The target is a CRM domain-containing protein from Methanomicrobiaceae.

Target sequence: MSRRELNKELNELKATVWIGKNGIGESTVEEIKRQIKDSGTIKIKWLRSTDVNPEDIADKTGSTLVQTRGRTMVLQKRKK

Starting minibinder sequence: NLFAFAAGDPTGIYPRRILRRMARRMLRAFVREWRRRHGSAPIDYTKAMMALEELVKGFSERSRDILEEAADRRLQAVLDQ

The predicted pose of the binder on its target:
Amino acid sequence: MSRRELNKELNELKATVWIGKNGIGESTVEEIKRQIKDSGTIKIKWLRSTDVNPEDIADKTGSTLVQTRGRTMVLQKRKK
Amino acid sequence: NLFAFAAGDPTGIYPRRILRRMARRMLRAFVREWRRRHGSAPIDYTKAMMALEELVKGFSERSRDILEEAADRRLQAVLDQ
């Protein structure tokens, strides 16, 4: 699969986690971990007014930050 | 009636007060359907926002931002009750 084809697939992925004005709490971190375990790759979206640090979320969830675009990020299950 | 506005707001010309009213109506409909399906179970914030996002995907970025902010505020109020 080419890099261009991979980027297109990531852009078309629908968000399955939404982070609101109250930010990210422990329950949201656990939900992200569960979804990554189940699906391998997920997209997260947040409100324009929410201060989100994608690298911090990747660290907290033990995942790899694959893409950031606008107010979305894509996290992927780490290899071993 | 505003909920059924099929063309959306692609040019972003709707006043902020109208968009806020739309968001309130969309969430009221979501909450009603949620309670019909799930009873007293706590409303899922992400599922509510994802449903909103689908309904408003024909709106401009400006209008979607305003709708999302209004929906978040309304959902937080509902969840605090």

All structures and effects described here were computed, with designs judged by interface scores, and none was measured in an experiment.

The first step made the swaps T46Y, D65E and D72Q in the starting design and was predicted to impair binding severely. The binder's Thr46, on helix 3, had hydrogen-bonded to the backbone of target Trp18. On helix 4, Asp65 had formed salt bridges with target Arg48 and Arg71, and Asp72 had bonded to the backbone of target Lys21. The variant could not be placed reliably on the target, so no single swap could be blamed, and the starting design remained the baseline.

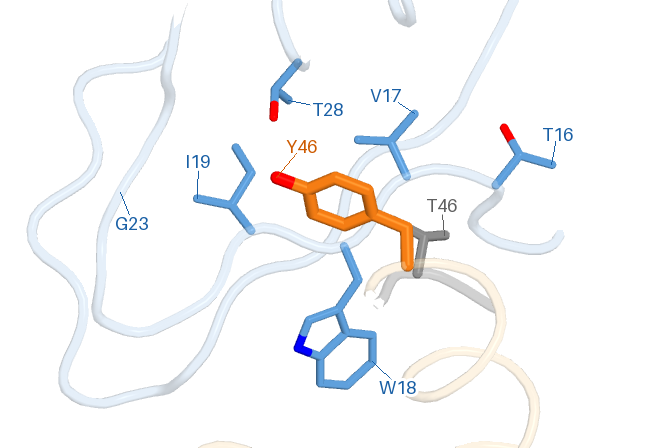
T46Y overlaid on the starting pose near target Thr16, Val17 and Trp18, with the old side chain gray, the new one orange and target residues blue. Throughout, dashed lines are the polar contacts of just the one model drawn; the description keeps to bonds found in a majority of the models.

With Y45R, E68L and E69A, the design was expected to be a weaker binder than the baseline. The binder's Arg45 still lay against target Trp18 but lacked the tyrosine's contact with Gly20. Replacing the helix 4 glutamates removed a salt bridge to target Arg71 and hydrogen bonds to target Ser49, and the new side chains only grazed target Leu47. Nonpolar residues apparently offered too little packing to repay those losses.

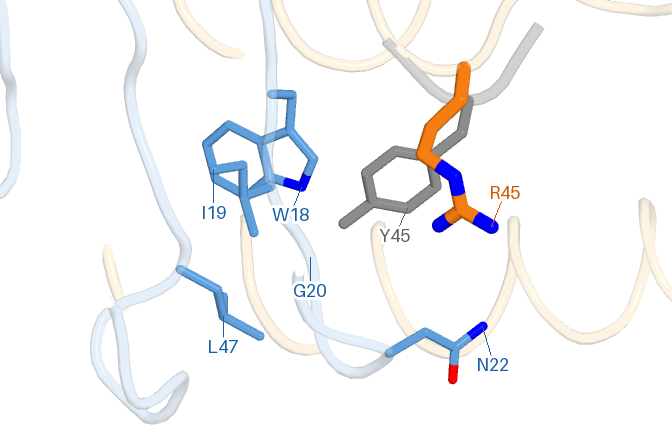
Y45R beside target Trp18, Ile19 and Gly20.

The next step combined T46N, M50Q and A51V on helix 3 and was predicted to improve binding. The binder's Asn46 kept the threonine's contact with target Val17 and its bond to the Trp18 backbone, and it also reached target Thr16. A small amide plausibly suited this exposed stretch of strand backbone. Binder Gln50 only brushed the target and Val51 made no lasting contact, while Glu61 gained a salt bridge to target Arg48. The credit could not be divided, and all three swaps entered the baseline.

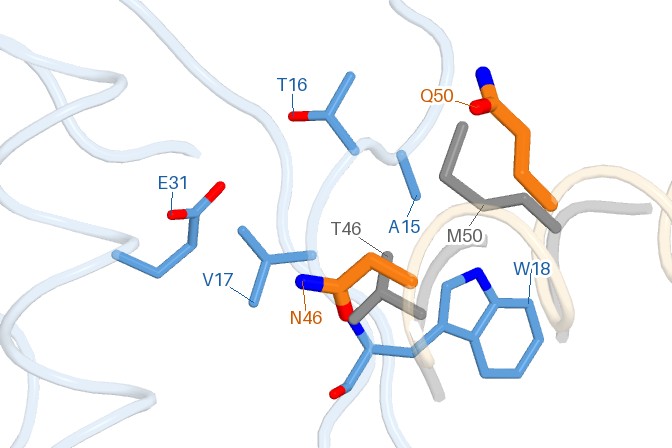
T46N and M50Q along target Ala15, Thr16, Val17 and Trp18.

E53D, E68Q and R74E together were predicted to be harmless, with no clear gain. The binder's shorter Asp53 still paired with target Lys45. Its Gln68 stayed against target Trp18 but, being neutral, gave up the salt bridge to target Arg71, which suggested that this pairing was dispensable. Position 74 stayed out of the interface, and the baseline was kept.

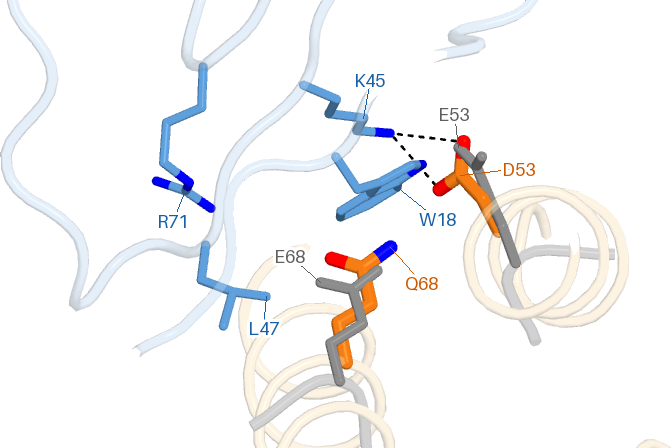
E53D and E68Q with target Trp18, Lys45 and Arg71.

A variant carrying E68D, E69P and D72T was far inferior by the score. No dependable model of its complex emerged. In the baseline, binder Glu69 had hydrogen-bonded to target Ser49, and binder Asp72 to the backbone of target Lys21. Besides removing those carboxylates, the swaps put a proline into helix 4, where its lack of a backbone NH may have disrupted the helix.

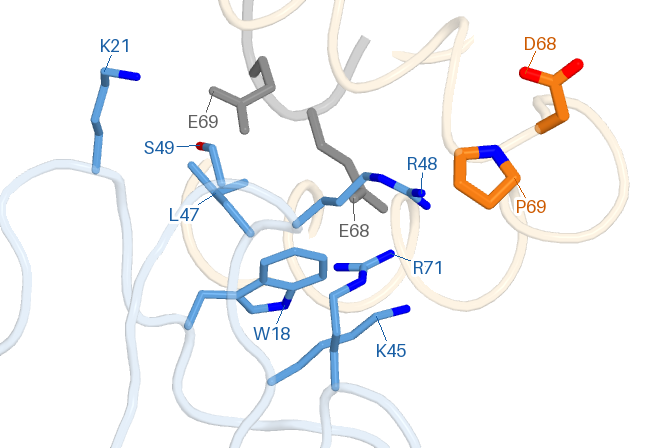
E69P and E68D overlaid on the baseline pose near target Leu47, Ser49 and Arg71.

The swaps K57A, E68Q and A71F were predicted to be helpful and were carried forward. Neither the binder's Ala57, in a loop, nor its Phe71, on helix 4, touched the target consistently, and Gln68 again rested on target Trp18 without a salt bridge. The gains appeared elsewhere, as binder Tyr45 and Gln50 formed hydrogen bonds to the backbones of target Gly20 and Ala15, respectively. The helices may have settled a little differently, but the contacts did not reveal which swap was responsible.

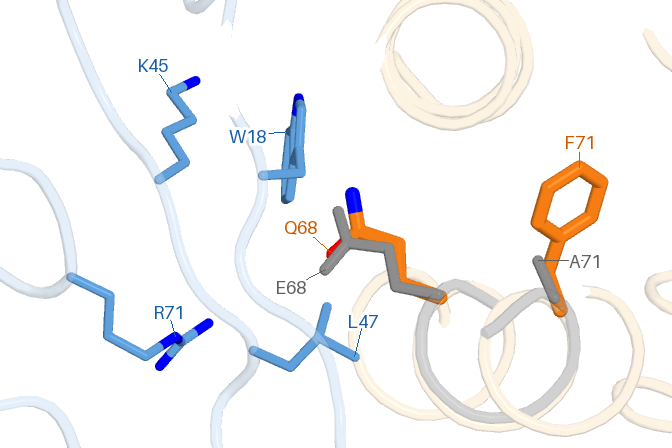
E68Q and A71F, shown with target Trp18, Leu47 and Arg71.

Against this new baseline, Y45Q, Q50N and E69D were predicted to impair binding. The binder's Gln45 lost the tyrosine's hold on target Trp18 and Gly20. Binder Asp69, a methylene shorter than glutamate, still bonded to target Ser49 but no longer reached that loop's backbone or Leu47. Binder Asn50 added a hydrogen bond to target Trp18, which apparently did not make up the difference.

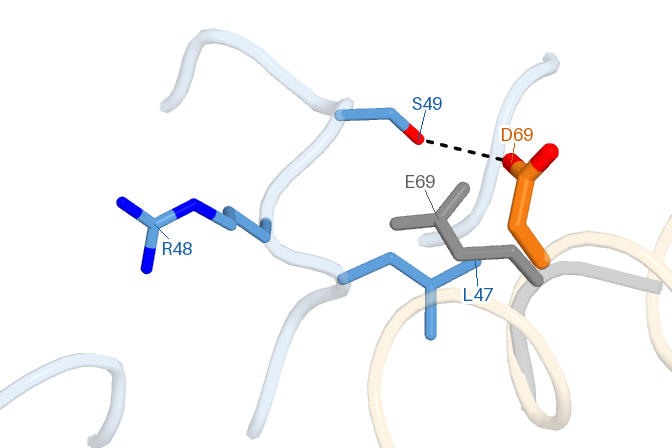
E69D facing target Leu47, Arg48 and Ser49.

The step with N46H, E53H and E69I was expected to give a much weaker binder. Its position on the target was too uncertain for new contacts to be read. The swaps put a ring where binder Asn46 had met the target strand, removed the negative charge opposite target Lys45, and left position 69 with a side chain unable to bond to target Ser49. Any of these could have contributed.

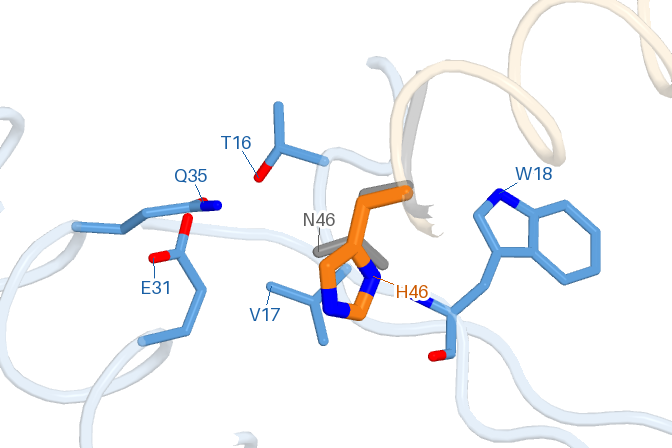
N46H overlaid on the baseline pose near target Thr16, Val17 and Trp18.

Introducing M49L, Q50P and D72A was predicted to be very harmful, and it yielded no trustworthy bound structure. Binder Met49 had leaned on target Trp18, while Gln50 and Asp72 had bonded to the target backbone at Ala15 and Lys21. Neither proline nor alanine could supply those side-chain bonds, and proline may also have bent helix 3. The milder leucine swap could not be judged in that company.

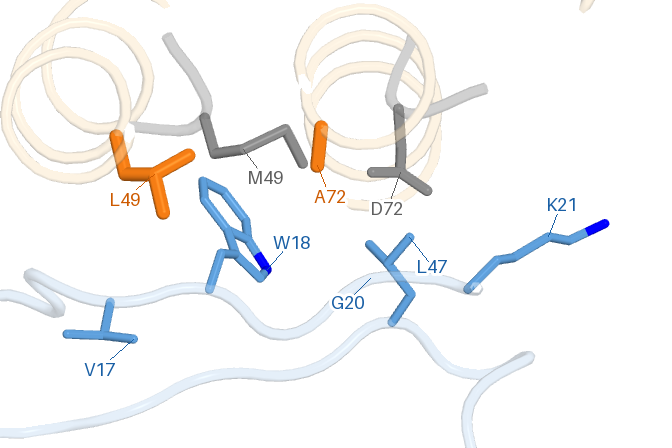
M49L and D72A with target Trp18, Gly20, Lys21 and Leu47.

E53Q, D72T and Q76E left the design far inferior to the baseline by the score. The binder shifted on the target. Its neutral Gln53 lost the salt bridge to target Lys45, and its Glu76 took up that lysine, leaving the glutamine's former site at target Lys21 and Asn22. Binder Thr72 lacked the bond to the target Lys21 backbone, and Asn46 lost its packing against target Thr16 and Val17. Moving a negative charge from helix 3 to helix 4 may have encouraged the rearrangement.

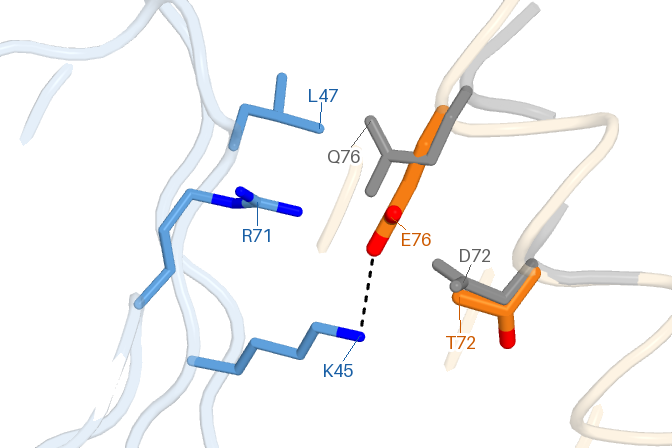
Q76E and D72T near target Lys45, Leu47 and Arg71, with the old binder overlaid on the new pose.

Next came N46W, E53M and R73D, which were predicted to be harmful. The binder's large Trp46 reached target Ser27, Thr28 and Glu31 but gave up the bond to the Trp18 backbone, and nearby binder Tyr45 and Gln50 lost their bonds to the target backbone too. Binder Met53 could not pair with target Lys45. New salt bridges, from binder Asp73 to target Lys21 and from binder Asp65 to target Lys45, seemed a poor exchange for the close fit along the strand.

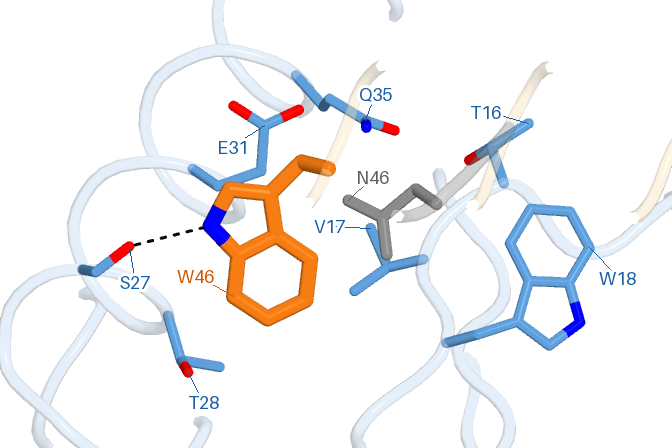
N46W among target Val17, Trp18, Ser27, Thr28 and Glu31.

The combination of N46T, E69D and Q76E was predicted to impair binding greatly. The binder's restored Thr46 made the same contacts as the asparagine, which pointed suspicion toward helix 4. There Asp69 again fell short of target Leu47 and the adjoining loop backbone, and Glu76 kept its bond to target Asn22 but no longer lay against Lys21. Binder Gln68, Asp72 and Arg73 also lost packing, as though that helix sat more loosely.

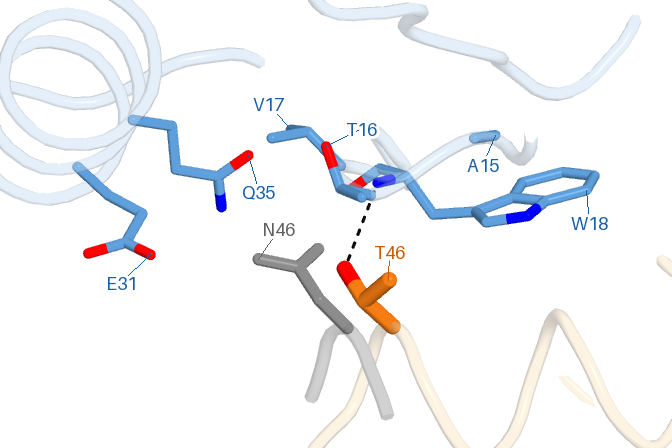
N46T next to target Thr16, Val17 and Trp18.

A much weaker binder was expected from Y45H, N46S and E69H. All three new side chains still formed hydrogen bonds, His45 and Ser46 to the backbone of target Trp18 and His69 to target Ser49. However, binder Ser46 missed target Thr16, His45 missed target Gly20, and Asp65 lost its salt bridge to target Arg71. Less negative charge near the target's arginines may have mattered, though the contacts only partly explained so large a drop.

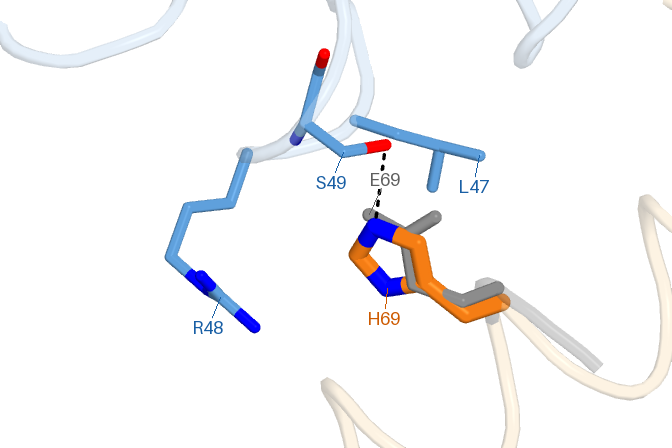
E69H beside target Leu47, Arg48 and Ser49.

The step that made N46L, E53D and Q76E was far inferior by the score, and its binding mode remained unresolved. Leucine, though close to asparagine in size, had no polar group to offer the backbone of target Trp18. Since E53D had been tolerated earlier, the swaps at binder positions 46 and 76 were the likelier causes.

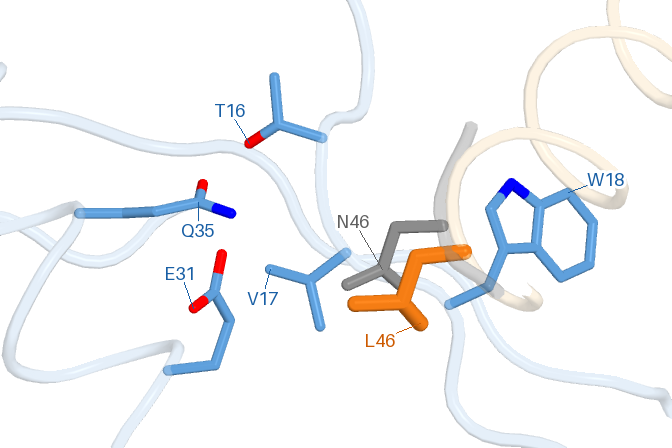
N46L with target Thr16, Val17 and Trp18.

M49T, Q50H and E69W were predicted to be highly harmful as a set. No reliable complex was available to show why. A short, branched threonine may have failed to reach target Trp18 as binder Met49 had, and a bulky indole was probably a poor substitute for the carboxylate of binder Glu69 at the target's Ser49 loop.

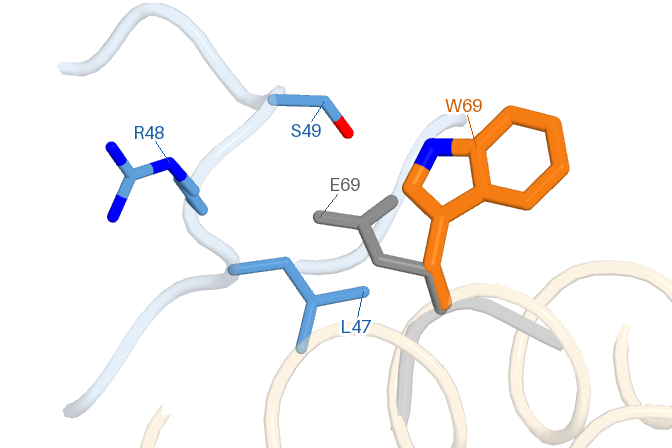
E69W overlaid on the baseline pose at target Leu47, Arg48 and Ser49.

Binding was predicted to be sharply impaired by Y45F, N46L and R73M, and the variant found no convincing placement. The swaps removed the hydroxyl of binder Tyr45 and the amide of Asn46, residues that had bonded to the target backbone at Gly20 and Trp18. They also replaced binder Arg73, which had rested against target Lys21. The result suggested that similar shapes without the polar groups were not enough here.

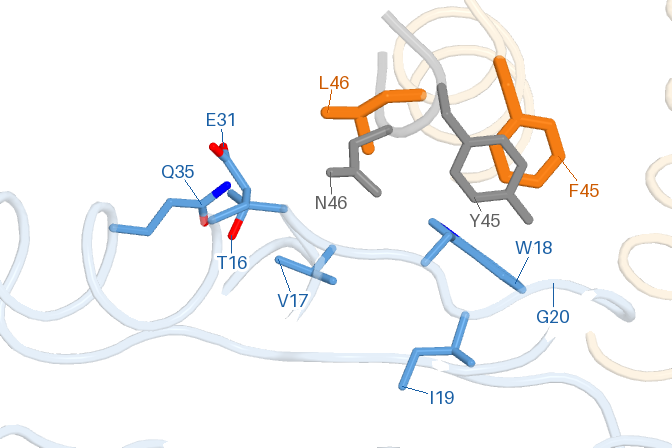
N46L and Y45F near target Val17, Trp18 and Gly20.

The design with R25L, V51A and E53D was superior by the score and became the baseline. The binder's Leu25, on helix 2, and its restored Ala51 had no persistent contact with the target. Binder Asp53 kept the salt bridge to target Lys45 and the packing against Trp18, while binder Gln50 moved its hydrogen bond from target Ala15 to Trp18. Alanine's greater helix propensity relative to valine may have steadied helix 3, but the contacts gave no clear reason for the gain.

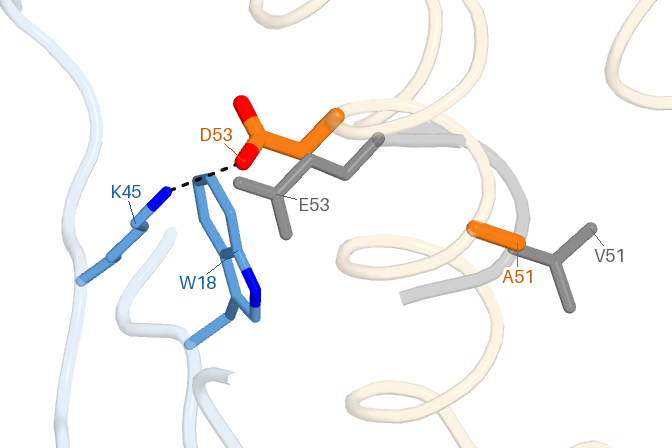
E53D and V51A, shown with target Trp18 and Lys45.

Adding Q50M, E69D and R73K was expected to make a far weaker binder, and these swaps were not kept. Binder Met50 lay against target Ala15 and Thr16 but lost the hydrogen bond to Trp18. Binder Asp69 once more bonded to target Ser49 without reaching its backbone or Leu47, and it now touched target Lys21. That lysine slipped away from binder Gln76 and was only skimmed by Lys73, so the grip of both helices had probably suffered.

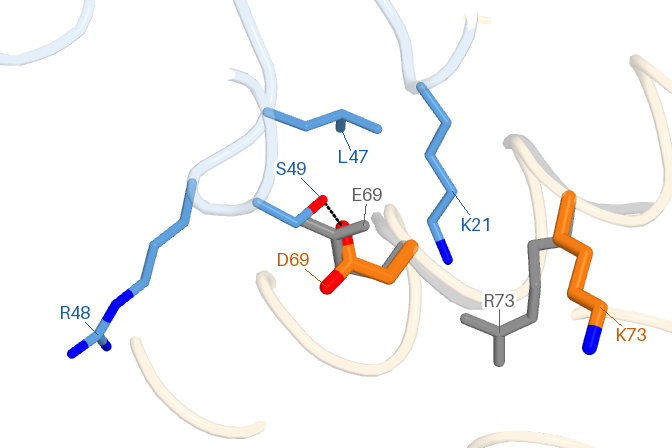
E69D and R73K with target Lys21, Leu47 and Ser49.

The best design overall was the last baseline, which differed from the start by R25L, T46N, M50Q, E53D, K57A, E68Q and A71F. It was far superior to the starting design by the score, and its interface was predicted with confidence.

Final sequence: NLFAFAAGDPTGIYPRRILRRMARLMLRAFVREWRRRHGSAPIDYNKAMQALDELVAGFSERSRDILQEAFDRRLQAVLDQ

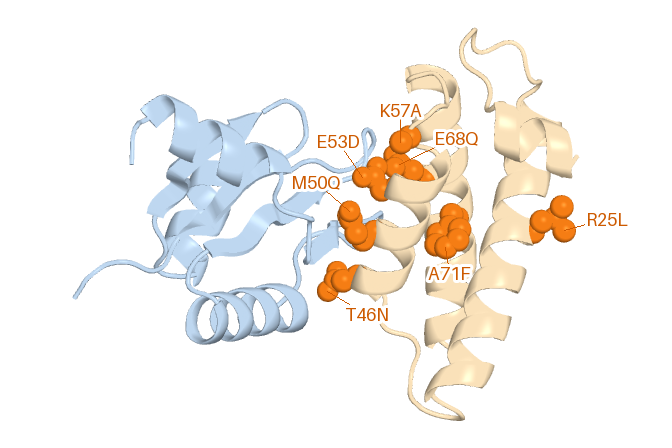
The whole final complex, with the target pale blue, the binder pale orange and the side chains that differ from the start as orange spheres.

The predictions favored a binder that surrounded target Trp18 and offered hydrogen bonds to the nearby backbone. On helix 3, this meant tyrosine at 45 to touch target Trp18 and bond to Gly20, and a small polar residue at 46, asparagine in the best design, to bond to the strand. Binder Met49 supplied nonpolar packing against target Trp18, and Gln50 a hydrogen bond to it. An acid of either length at 53 paired with target Lys45, and binder Glu54 paired with target Lys14.

On helix 4, the predictions favored aspartate at 65 for target Arg48 and Arg71, the full reach of glutamate at 69 for target Leu47 and Ser49, and aspartate at 72 for the backbone of target Lys21. Binder Arg73 and Gln76 lay against that lysine, with Gln76 also bonding to target Asn22. Position 68 needed no charge, and positions 25, 51, 57 and 71, outside the interface, left room for change.

The predictions disfavored variants with bulky or nonpolar residues at 46, proline in either contact helix, no acid at 53, glutamate at 76, or any tested replacement of binder Tyr45, Glu69 or Asp72, even one as conservative as E69D. Because the swaps always came in groups, each of these preferences remained an inference from combined changes.